Side chains at the interface of a nanobody and a DUF493 protein

The starting design was a nanobody modelled against the strands and a neighboring helix of its target, a DUF493 domain-containing protein from unclassified Candidatus Omnitrophota. Every structure and outcome here was computed, with nothing measured in a laboratory.

Target: MSERLPSVPKLQFPIICHYRIIAVNRNEISVDIESVLKKFEVKTKLQDGNKSNKSNYLSFGVDINVKSKEEMCKVNSDLLNVEGVKMVL

Starting binder: QVQLAESGGGLVQAGGSLRLSCAASGRTDSILSMGWFRQAPGKERDFVAGIRVSSDDTYYADSVKGRFTITRDNYKNTLYLQMDSLKPEDTAVYYCKGLVLRSDGSGTENVWGQGTLVTVSS

Structure prediction before any mutation:
């Protein structure tokens, strides 16, 4: 029986991460997402991938320079806590 | 820890089909969502499709709606991307990504696969 944990690829921080945020199409959704993003080093403006006002869901993209594994987790959890955000990926 | 491994890429003519697989291993019951991204040469890594594990709700980039289908096999811990009606614009390295609960309860983390190349010739 091996006492070693399986080898996993190590992330080298800092790393630019592209985040996809799927959220309901509601008033101020992008403002609320941007408010969360102010805590992090954003490398691109929050980009709306769907500009139709008939869509029930919006898709946003953003690049963040993530400095640590802890920050990576914080980005994900803070975005998921925004009312109307359905998935962060 | 969670590890993701993609397979199924290759060369296909326009109009053809491919099915990508992403095998998840390790603490797979901690995976909250999974999805596919792609990166064409000289371009940023773009969202393709995603699935929320708890509800099986799926989401697609507009450029692939109606042509691509994301599915997940819970028994095998494998994510699939069925790609139909392929176009040269779909040429990219395709990456599997997972959003995973940390074991210490401190939040979530991203996990990426190594990528699989899809080339669509005209």
């Amino acid at each position: 029986m091996s006492e070693r944990l399986p080898s996993v690829p190590k992330l080298q921080f800092p790393i630019i991460c592209h985040y996809r945020i799927i959220a309901v199409n509601r008033n101020e959704i992008s403002v609320d997402i941007e408010s969360v993003l102010k805590k992090f080093e954003v490398k691109t403006k929050l980009q709306d991938g769907n500009k139709s006002n008939k869509s029930n869901y919006l898709s946003f993209g953003v690049d963040i320079n993530v400095k640590s594994k802890e920050e990576m987790c914080k980005v994900n959890s803070d975005l998921l806590n925004v009312e109307g955000v359905k998935m962060v990926l | 820890q969670v590890q993701l491994a993609e397979s199924g890429g290759g060369l296909v003519q326009a109009g053809g089909s491919l099915r990508l697989s992403c095998a998840a291993s390790g603490r797979t019951d901690s995976i909250l969502s999974m999805g596919w991204f792609r990166q064409a040469p000289g371009k940023e890594r773009d969202f393709v499709a995603g699935i929320r594990v708890s509800s099986d709700d799926t989401y697609y980039a507009d450029s692939v709606k109606g042509r691509f289908t994301i599915t997940r096999d819970n028994y095998k811990n494998t994510l699939y991307l069925q790609m139909d009606s392929l176009k040269p614009e779909d040429t990219a390295v395709y990456y599997c990504k997972g959003l995973v609960l940390r074991s210490d309860g401190s939040g979530t983390e991203n996990v990426w696969g190594q990528g699989t190349l899809v080339t669509v010739s005209s």

Numbering runs sequentially along each chain, without an antibody scheme. The binder's framework residues Phe37 and Phe47 covered target His18, Arg20 and Leu89. From the first two binding loops, CDR1 and CDR2, Ser33 and Arg52 hydrogen bonded to the target backbone at Val88 and Lys86. CDR3 lay along the target helix from Lys69 to Leu80. Each binder mutant was compared with the baseline, the best design up to that point.

The first mutant combined Ile51Phe, Glu109Asn and Asn110Leu, and was a predicted loss. In CDR3, Glu109 had formed a salt bridge with target Lys69, and Asn110 had hydrogen bonded to target Tyr19 and Asn76. Ile51 in CDR2 only grazed target Met87. The mutant could not be placed reliably, so lost charge pairing and hydrogen bonding are only plausible causes.

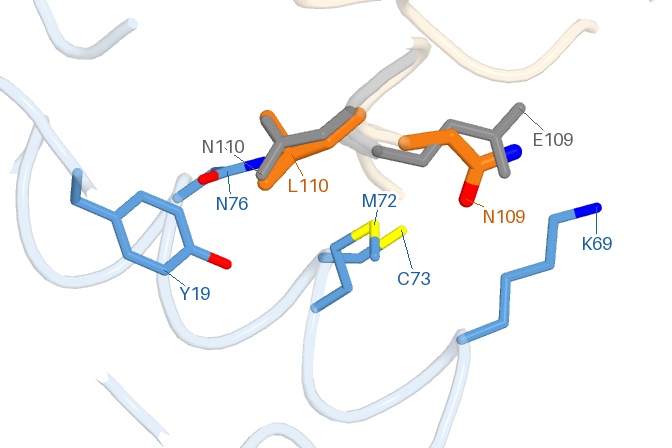
Asn110Leu and Glu109Asn overlaid on the earlier pose, with old side chains gray, new ones orange, and target Tyr19, Lys69 and Asn76 blue. Throughout, dashed lines are the polar contacts of just the one model drawn; the text follows the consensus of the predictions, so the two can differ.

With Met34Leu, Glu109Val and Asn110Tyr, computed binding went down. Met34 in CDR1 had scarcely reached target Leu89. Valine could not pair with the charge of target Lys69, and tyrosine needed more room than asparagine, but no dependable structure showed which mattered.

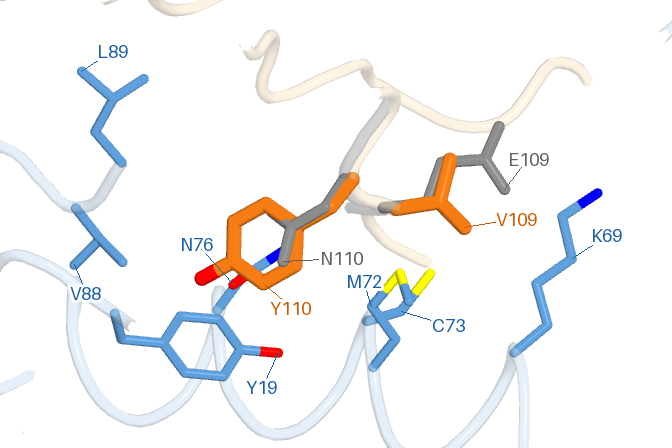
Asn110Tyr and Glu109Val overlaid on the earlier pose near target Tyr19, Lys69 and Met72.

Thr108Ile, in CDR3, gave a large predicted gain and became the baseline. Threonine had only brushed the target helix. Isoleucine rested against target Asn76 and hydrogen bonded to it through the binder's backbone. The whole nanobody shifted, bringing its Asp62 against target Asn50 and its Arg52 against target Met87, while its Phe47 left target Leu89. Replacing a hydroxyl with hydrocarbon may have helped the loop settle on the helix.

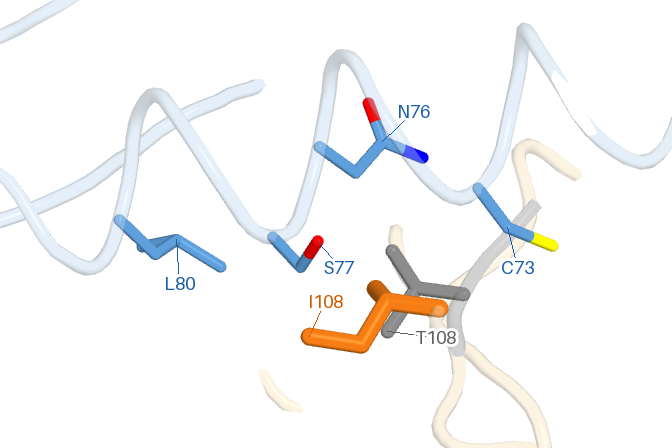
Thr108Ile beside target Cys73, Asn76, Ser77 and Leu80.

Gly107Glu was predicted to weaken binding greatly. This CDR3 glycine had sat at the edge of contact with target Cys73, and the mutant had no trustworthy placement. Glycine permits tight turns and close approaches, either of which a long, charged side chain could have disturbed.

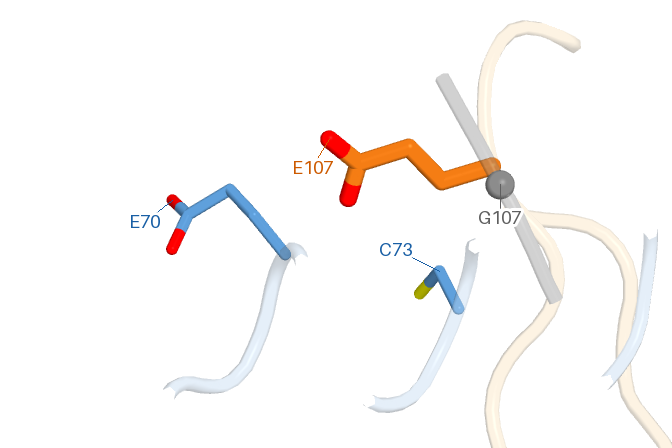
Gly107Glu with target Glu70 and Cys73.

Ile108Ser was a predicted loss. Serine kept the backbone hydrogen bond to target Asn76 but no longer packed against it, and binder Leu99 lost contact with target Leu89. The backbone bond alone therefore seemed insufficient to explain isoleucine's advantage.

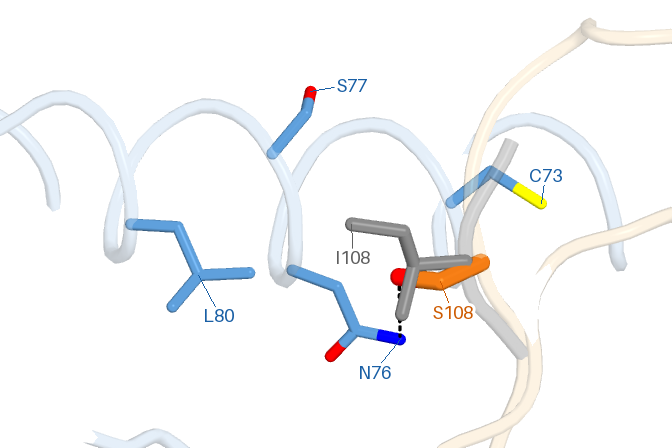
Ile108Ser beside target Cys73, Asn76, Ser77 and Leu80.

Lys97Ser with Ile108Ala was predicted to strengthen binding, and both entered the baseline. In CDR3, Ser97 still touched target Leu89 but lacked lysine's hydrogen bonds to the target backbone at His18 and Leu89. Ala108 kept only the backbone bond to target Asn76, and binder Asn110 lost its bond to target Tyr19. These contacts do not explain the gain, and neither mutation can take the credit alone.

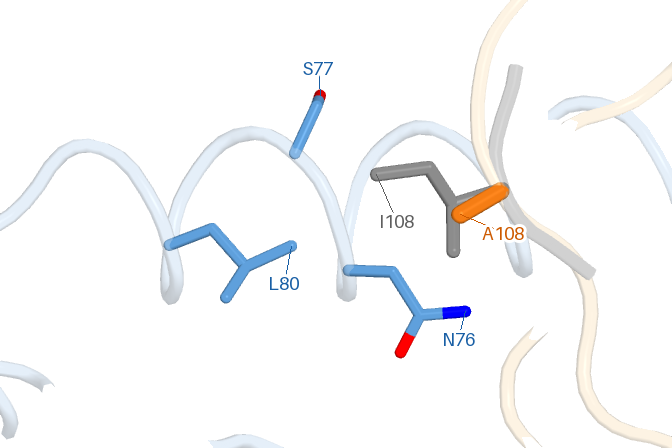
Ile108Ala beside target Asn76, Ser77 and Leu80.

Leu32Arg and Ser97Phe together sent computed binding sharply down, leaving no reliable pose. Leu32 in CDR1 had lightly touched target Leu80, and Ser97 had lain against target Leu89. A charge beside the first leucine or a rigid ring crowding the second could have been responsible.

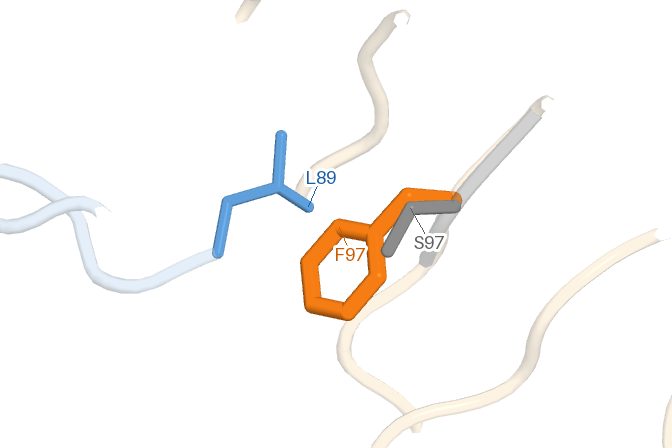
Ser97Phe overlaid on the earlier pose beside target Leu89.

Gly107Glu, tried on the baseline carrying Ser97 and Ala108, produced a large predicted loss. Whereas glycine had skimmed target Cys73, glutamate lay against target Ile16 and His18 and hydrogen bonded to the histidine, with the nanobody in a different pose. New contacts need not mean progress: these suggested that glutamate did not fit the original arrangement.

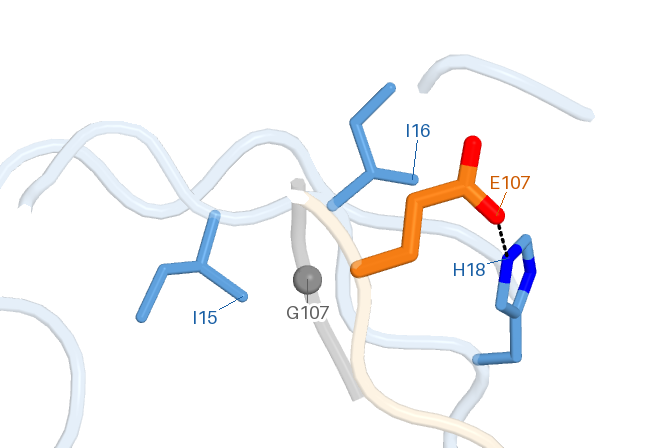
Gly107Glu near target Ile15, Ile16 and His18, with the old binder overlaid on the new pose.

The pair Arg52Lys and Ala108Ser was predicted to be very harmful. Arg52 had bonded to the backbone of target Lys86 and leaned on that residue and Met87, despite the nearby like charge. Ala108 had made the backbone bond to target Asn76. The new contacts were uncertain, but serine's earlier showing at 108 made it a suspect.

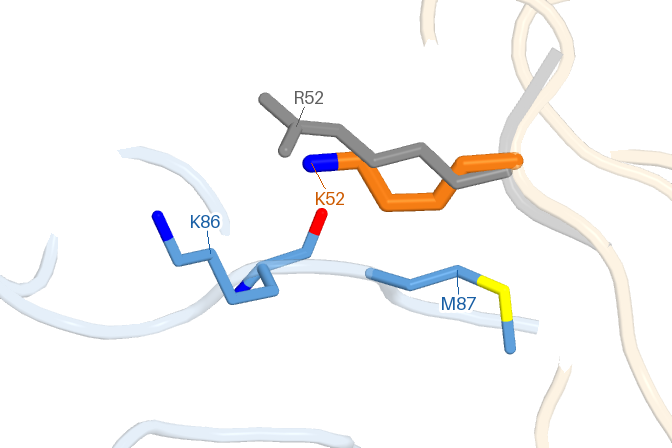
Arg52Lys overlaid on the earlier pose beside target Lys86 and Met87.

Glu109His with Asn110Tyr lowered computed binding steeply, and no convincing complex emerged. Histidine removed the negative charge facing target Lys69, while tyrosine replaced a small amide that had touched target Met72 and bonded to Asn76. As before, positions 109 and 110 changed together, so the salt bridge's own worth stayed unresolved.

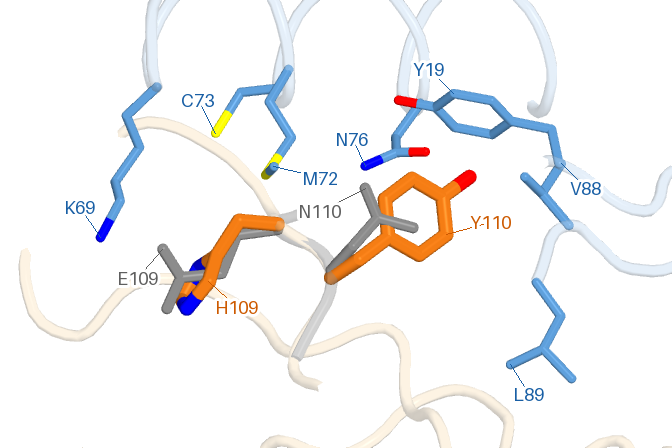
Asn110Tyr and Glu109His overlaid on the earlier pose near target Lys69, Met72 and Asn76.

Leu99Met and Asn110Phe brought a large predicted loss. In CDR3, Leu99 had nestled against target Asn76 and Val88, and Asn110 had bonded to the same asparagine. Changing both may have disrupted the fit around it, although the mutant's position was too uncertain to tell.

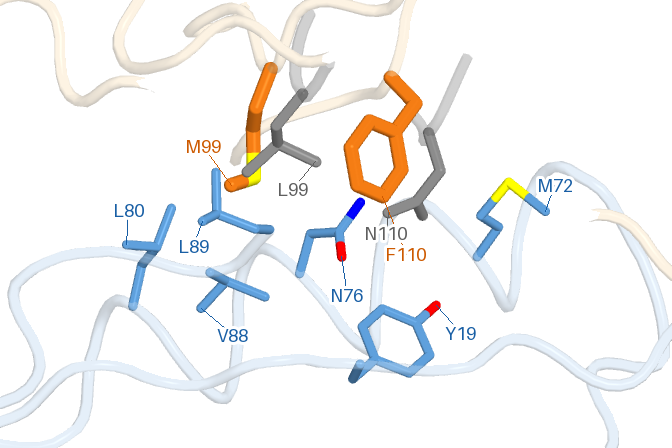
Leu99Met and Asn110Phe among target Tyr19, Met72, Asn76 and Val88.

The combination of Leu32Gln, Leu101Val and Asn110Phe was predicted to weaken binding greatly. Leu32 had been marginal to target Leu80, and Leu101 in CDR3 had made no consistent target contact, though either might have supported loop shape. Phenylalanine also gave up the side-chain bond to target Asn76. Without a credible pose, the cause remained open.

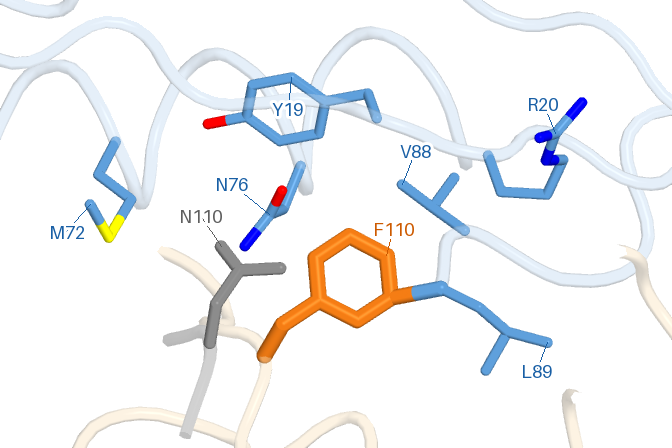
Asn110Phe among target Tyr19, Met72, Asn76 and Leu89.

With Arg52Lys, Ser97Lys and Asn110Phe, computed binding went up, and this mutant became the baseline. Phe110 traded a hydrogen bond for packing among target Tyr19, Met72, Asn76 and Leu89, a largely nonpolar patch suited to an aromatic ring. The restored Lys97 again bonded to the target backbone at His18 and Leu89. Lys52 kept the bond to the backbone of target Lys86 without arginine's close approach of like charges, and binder Asp46 gained a salt bridge with target Arg20. Both Phe110 and Lys52 had appeared in losing mutants, so the benefit can be assigned only to the combination.

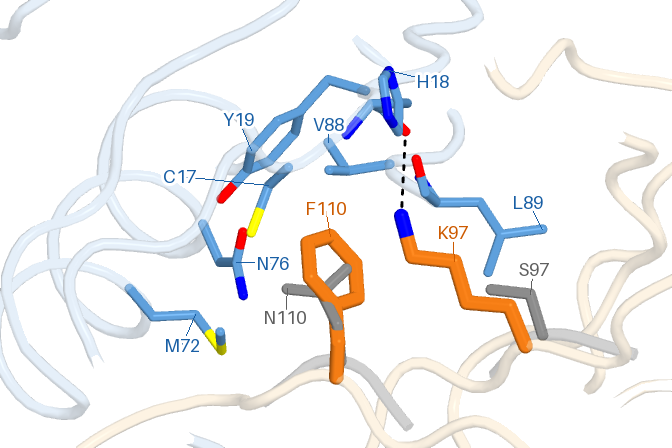
Asn110Phe and Ser97Lys with target His18, Tyr19, Met72, Asn76 and Leu89.

Gly35Ala, Gly98Lys and Phe110Leu together were predicted to be very harmful. The glycines, in CDR1 and CDR3, had made glancing contact with target Leu89. Side chains there may have caused crowding, and leucine may have filled the ring's patch less well, but no secure pose supported either reading.

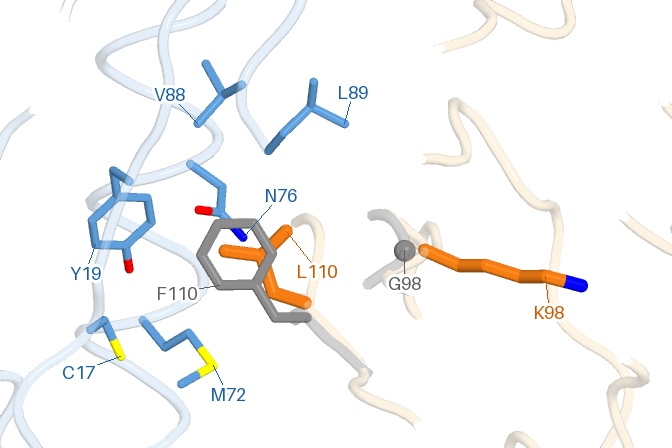
Phe110Leu and Gly98Lys with target Tyr19, Met72, Asn76 and Leu89.

Ser106Tyr with Phe110Ser was a large predicted loss. In CDR3, Ser106 had just reached target Cys73, whereas tyrosine found no lasting partner. Ser110 touched target Met72 and hydrogen bonded to Asn76, but no longer reached Tyr19 or Leu89. The binder's Asp46 salt bridge also went, as did the contact of its Trp112 with target Leu11. The regained hydrogen bond apparently could not make up for these losses.

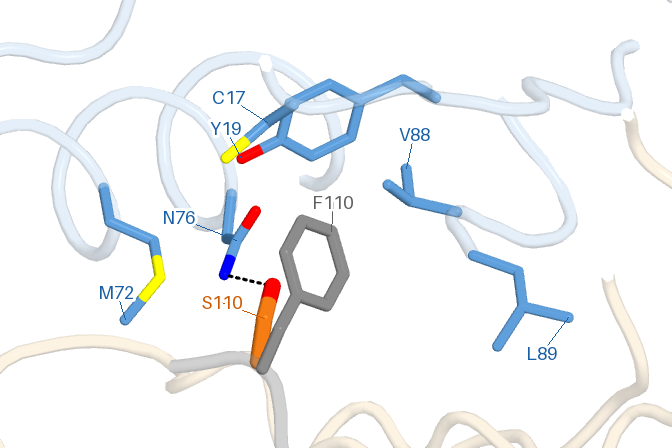
Phe110Ser among target Tyr19, Met72, Asn76 and Leu89.

After Ser33Ile and Ile51Met, computed binding fell a long way. Ile33 lay against target Met87 and Leu89 but lacked the hydroxyl for serine's bond to the target backbone at Val88. Position 51 still only grazed target Met87. Although binder Phe37 and Phe47 gained contacts, Lys52 lost its bond to the target backbone, and binder Arg45 and Trp112 lost packing. Precise hydrogen bonding along this strand seemed to matter more than added nonpolar surface.

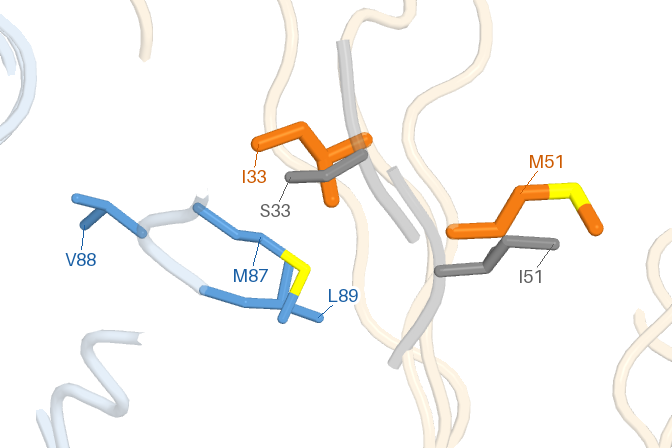
Ser33Ile and Ile51Met beside target Met87, Val88 and Leu89.

Lys52Tyr alone was predicted to weaken binding greatly. Tyrosine merely brushed target Lys86 and Met87, losing the hydrogen bond to the target backbone, and the salt bridge from binder Asp46 to target Arg20 disappeared. Arginine and lysine had both reached that backbone, probably because each carries a hydrogen bond donor on a long, flexible chain.

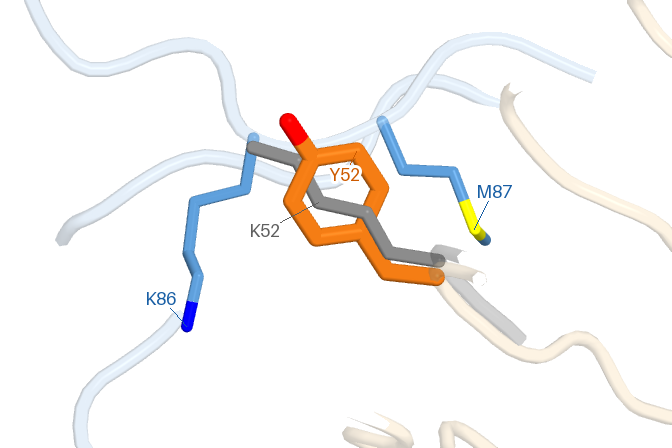
Lys52Tyr beside target Lys86 and Met87.

The best design overall thus differed from the start by Arg52Lys, Thr108Ala and Asn110Phe, with position 97 back at its original lysine. It was a large predicted gain over the starting design, and its interface was modelled with confidence.

Final binder: QVQLAESGGGLVQAGGSLRLSCAASGRTDSILSMGWFRQAPGKERDFVAGIKVSSDDTYYADSVKGRFTITRDNYKNTLYLQMDSLKPEDTAVYYCKGLVLRSDGSGAEFVWGQGTLVTVSS

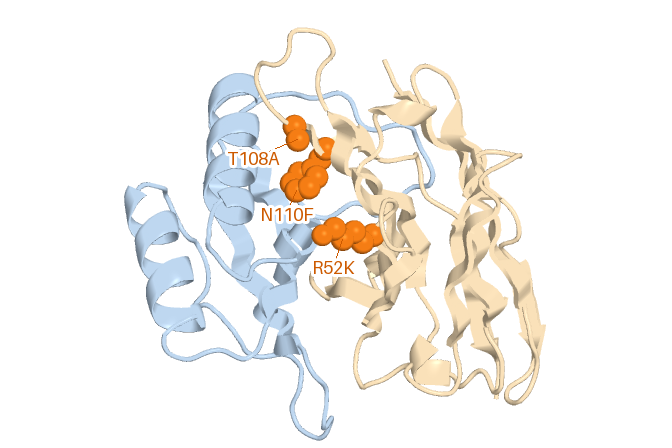
The whole final complex, with the target pale blue, the binder pale orange and the side chains that differ from the start as orange spheres.

Along this target's terminal strand, the predictions favored side chains that donate hydrogen bonds to its backbone: a small serine at binder position 33 for target Val88, and a long, flexible donor at 52 for target Lys86. Binder Lys97 reached target His18 and Leu89 in the same way, though serine served in one improved combination. Around these, the binder's aromatic Phe37, Phe47, Tyr59 and Trp112 supplied packing, and its Asp46 and Glu109 paired with target Arg20 and Lys69, although none of these was tested alone.

At the target helix, the predictions favored glycine at binder position 107, nonpolar isoleucine or alanine at 108 with its backbone bonded to target Asn76, and phenylalanine at 110 when accompanied by Lys52 and Lys97. They argued most directly against glutamate at 107, serine or threonine at 108, and tyrosine at 52. Less directly, through combined mutations, they discouraged removing the hydroxyl at 33 or the charge at 109, putting leucine, tyrosine or serine at 110, and crowding target Leu89 with a ring at 97 or side chains at 35 and 98.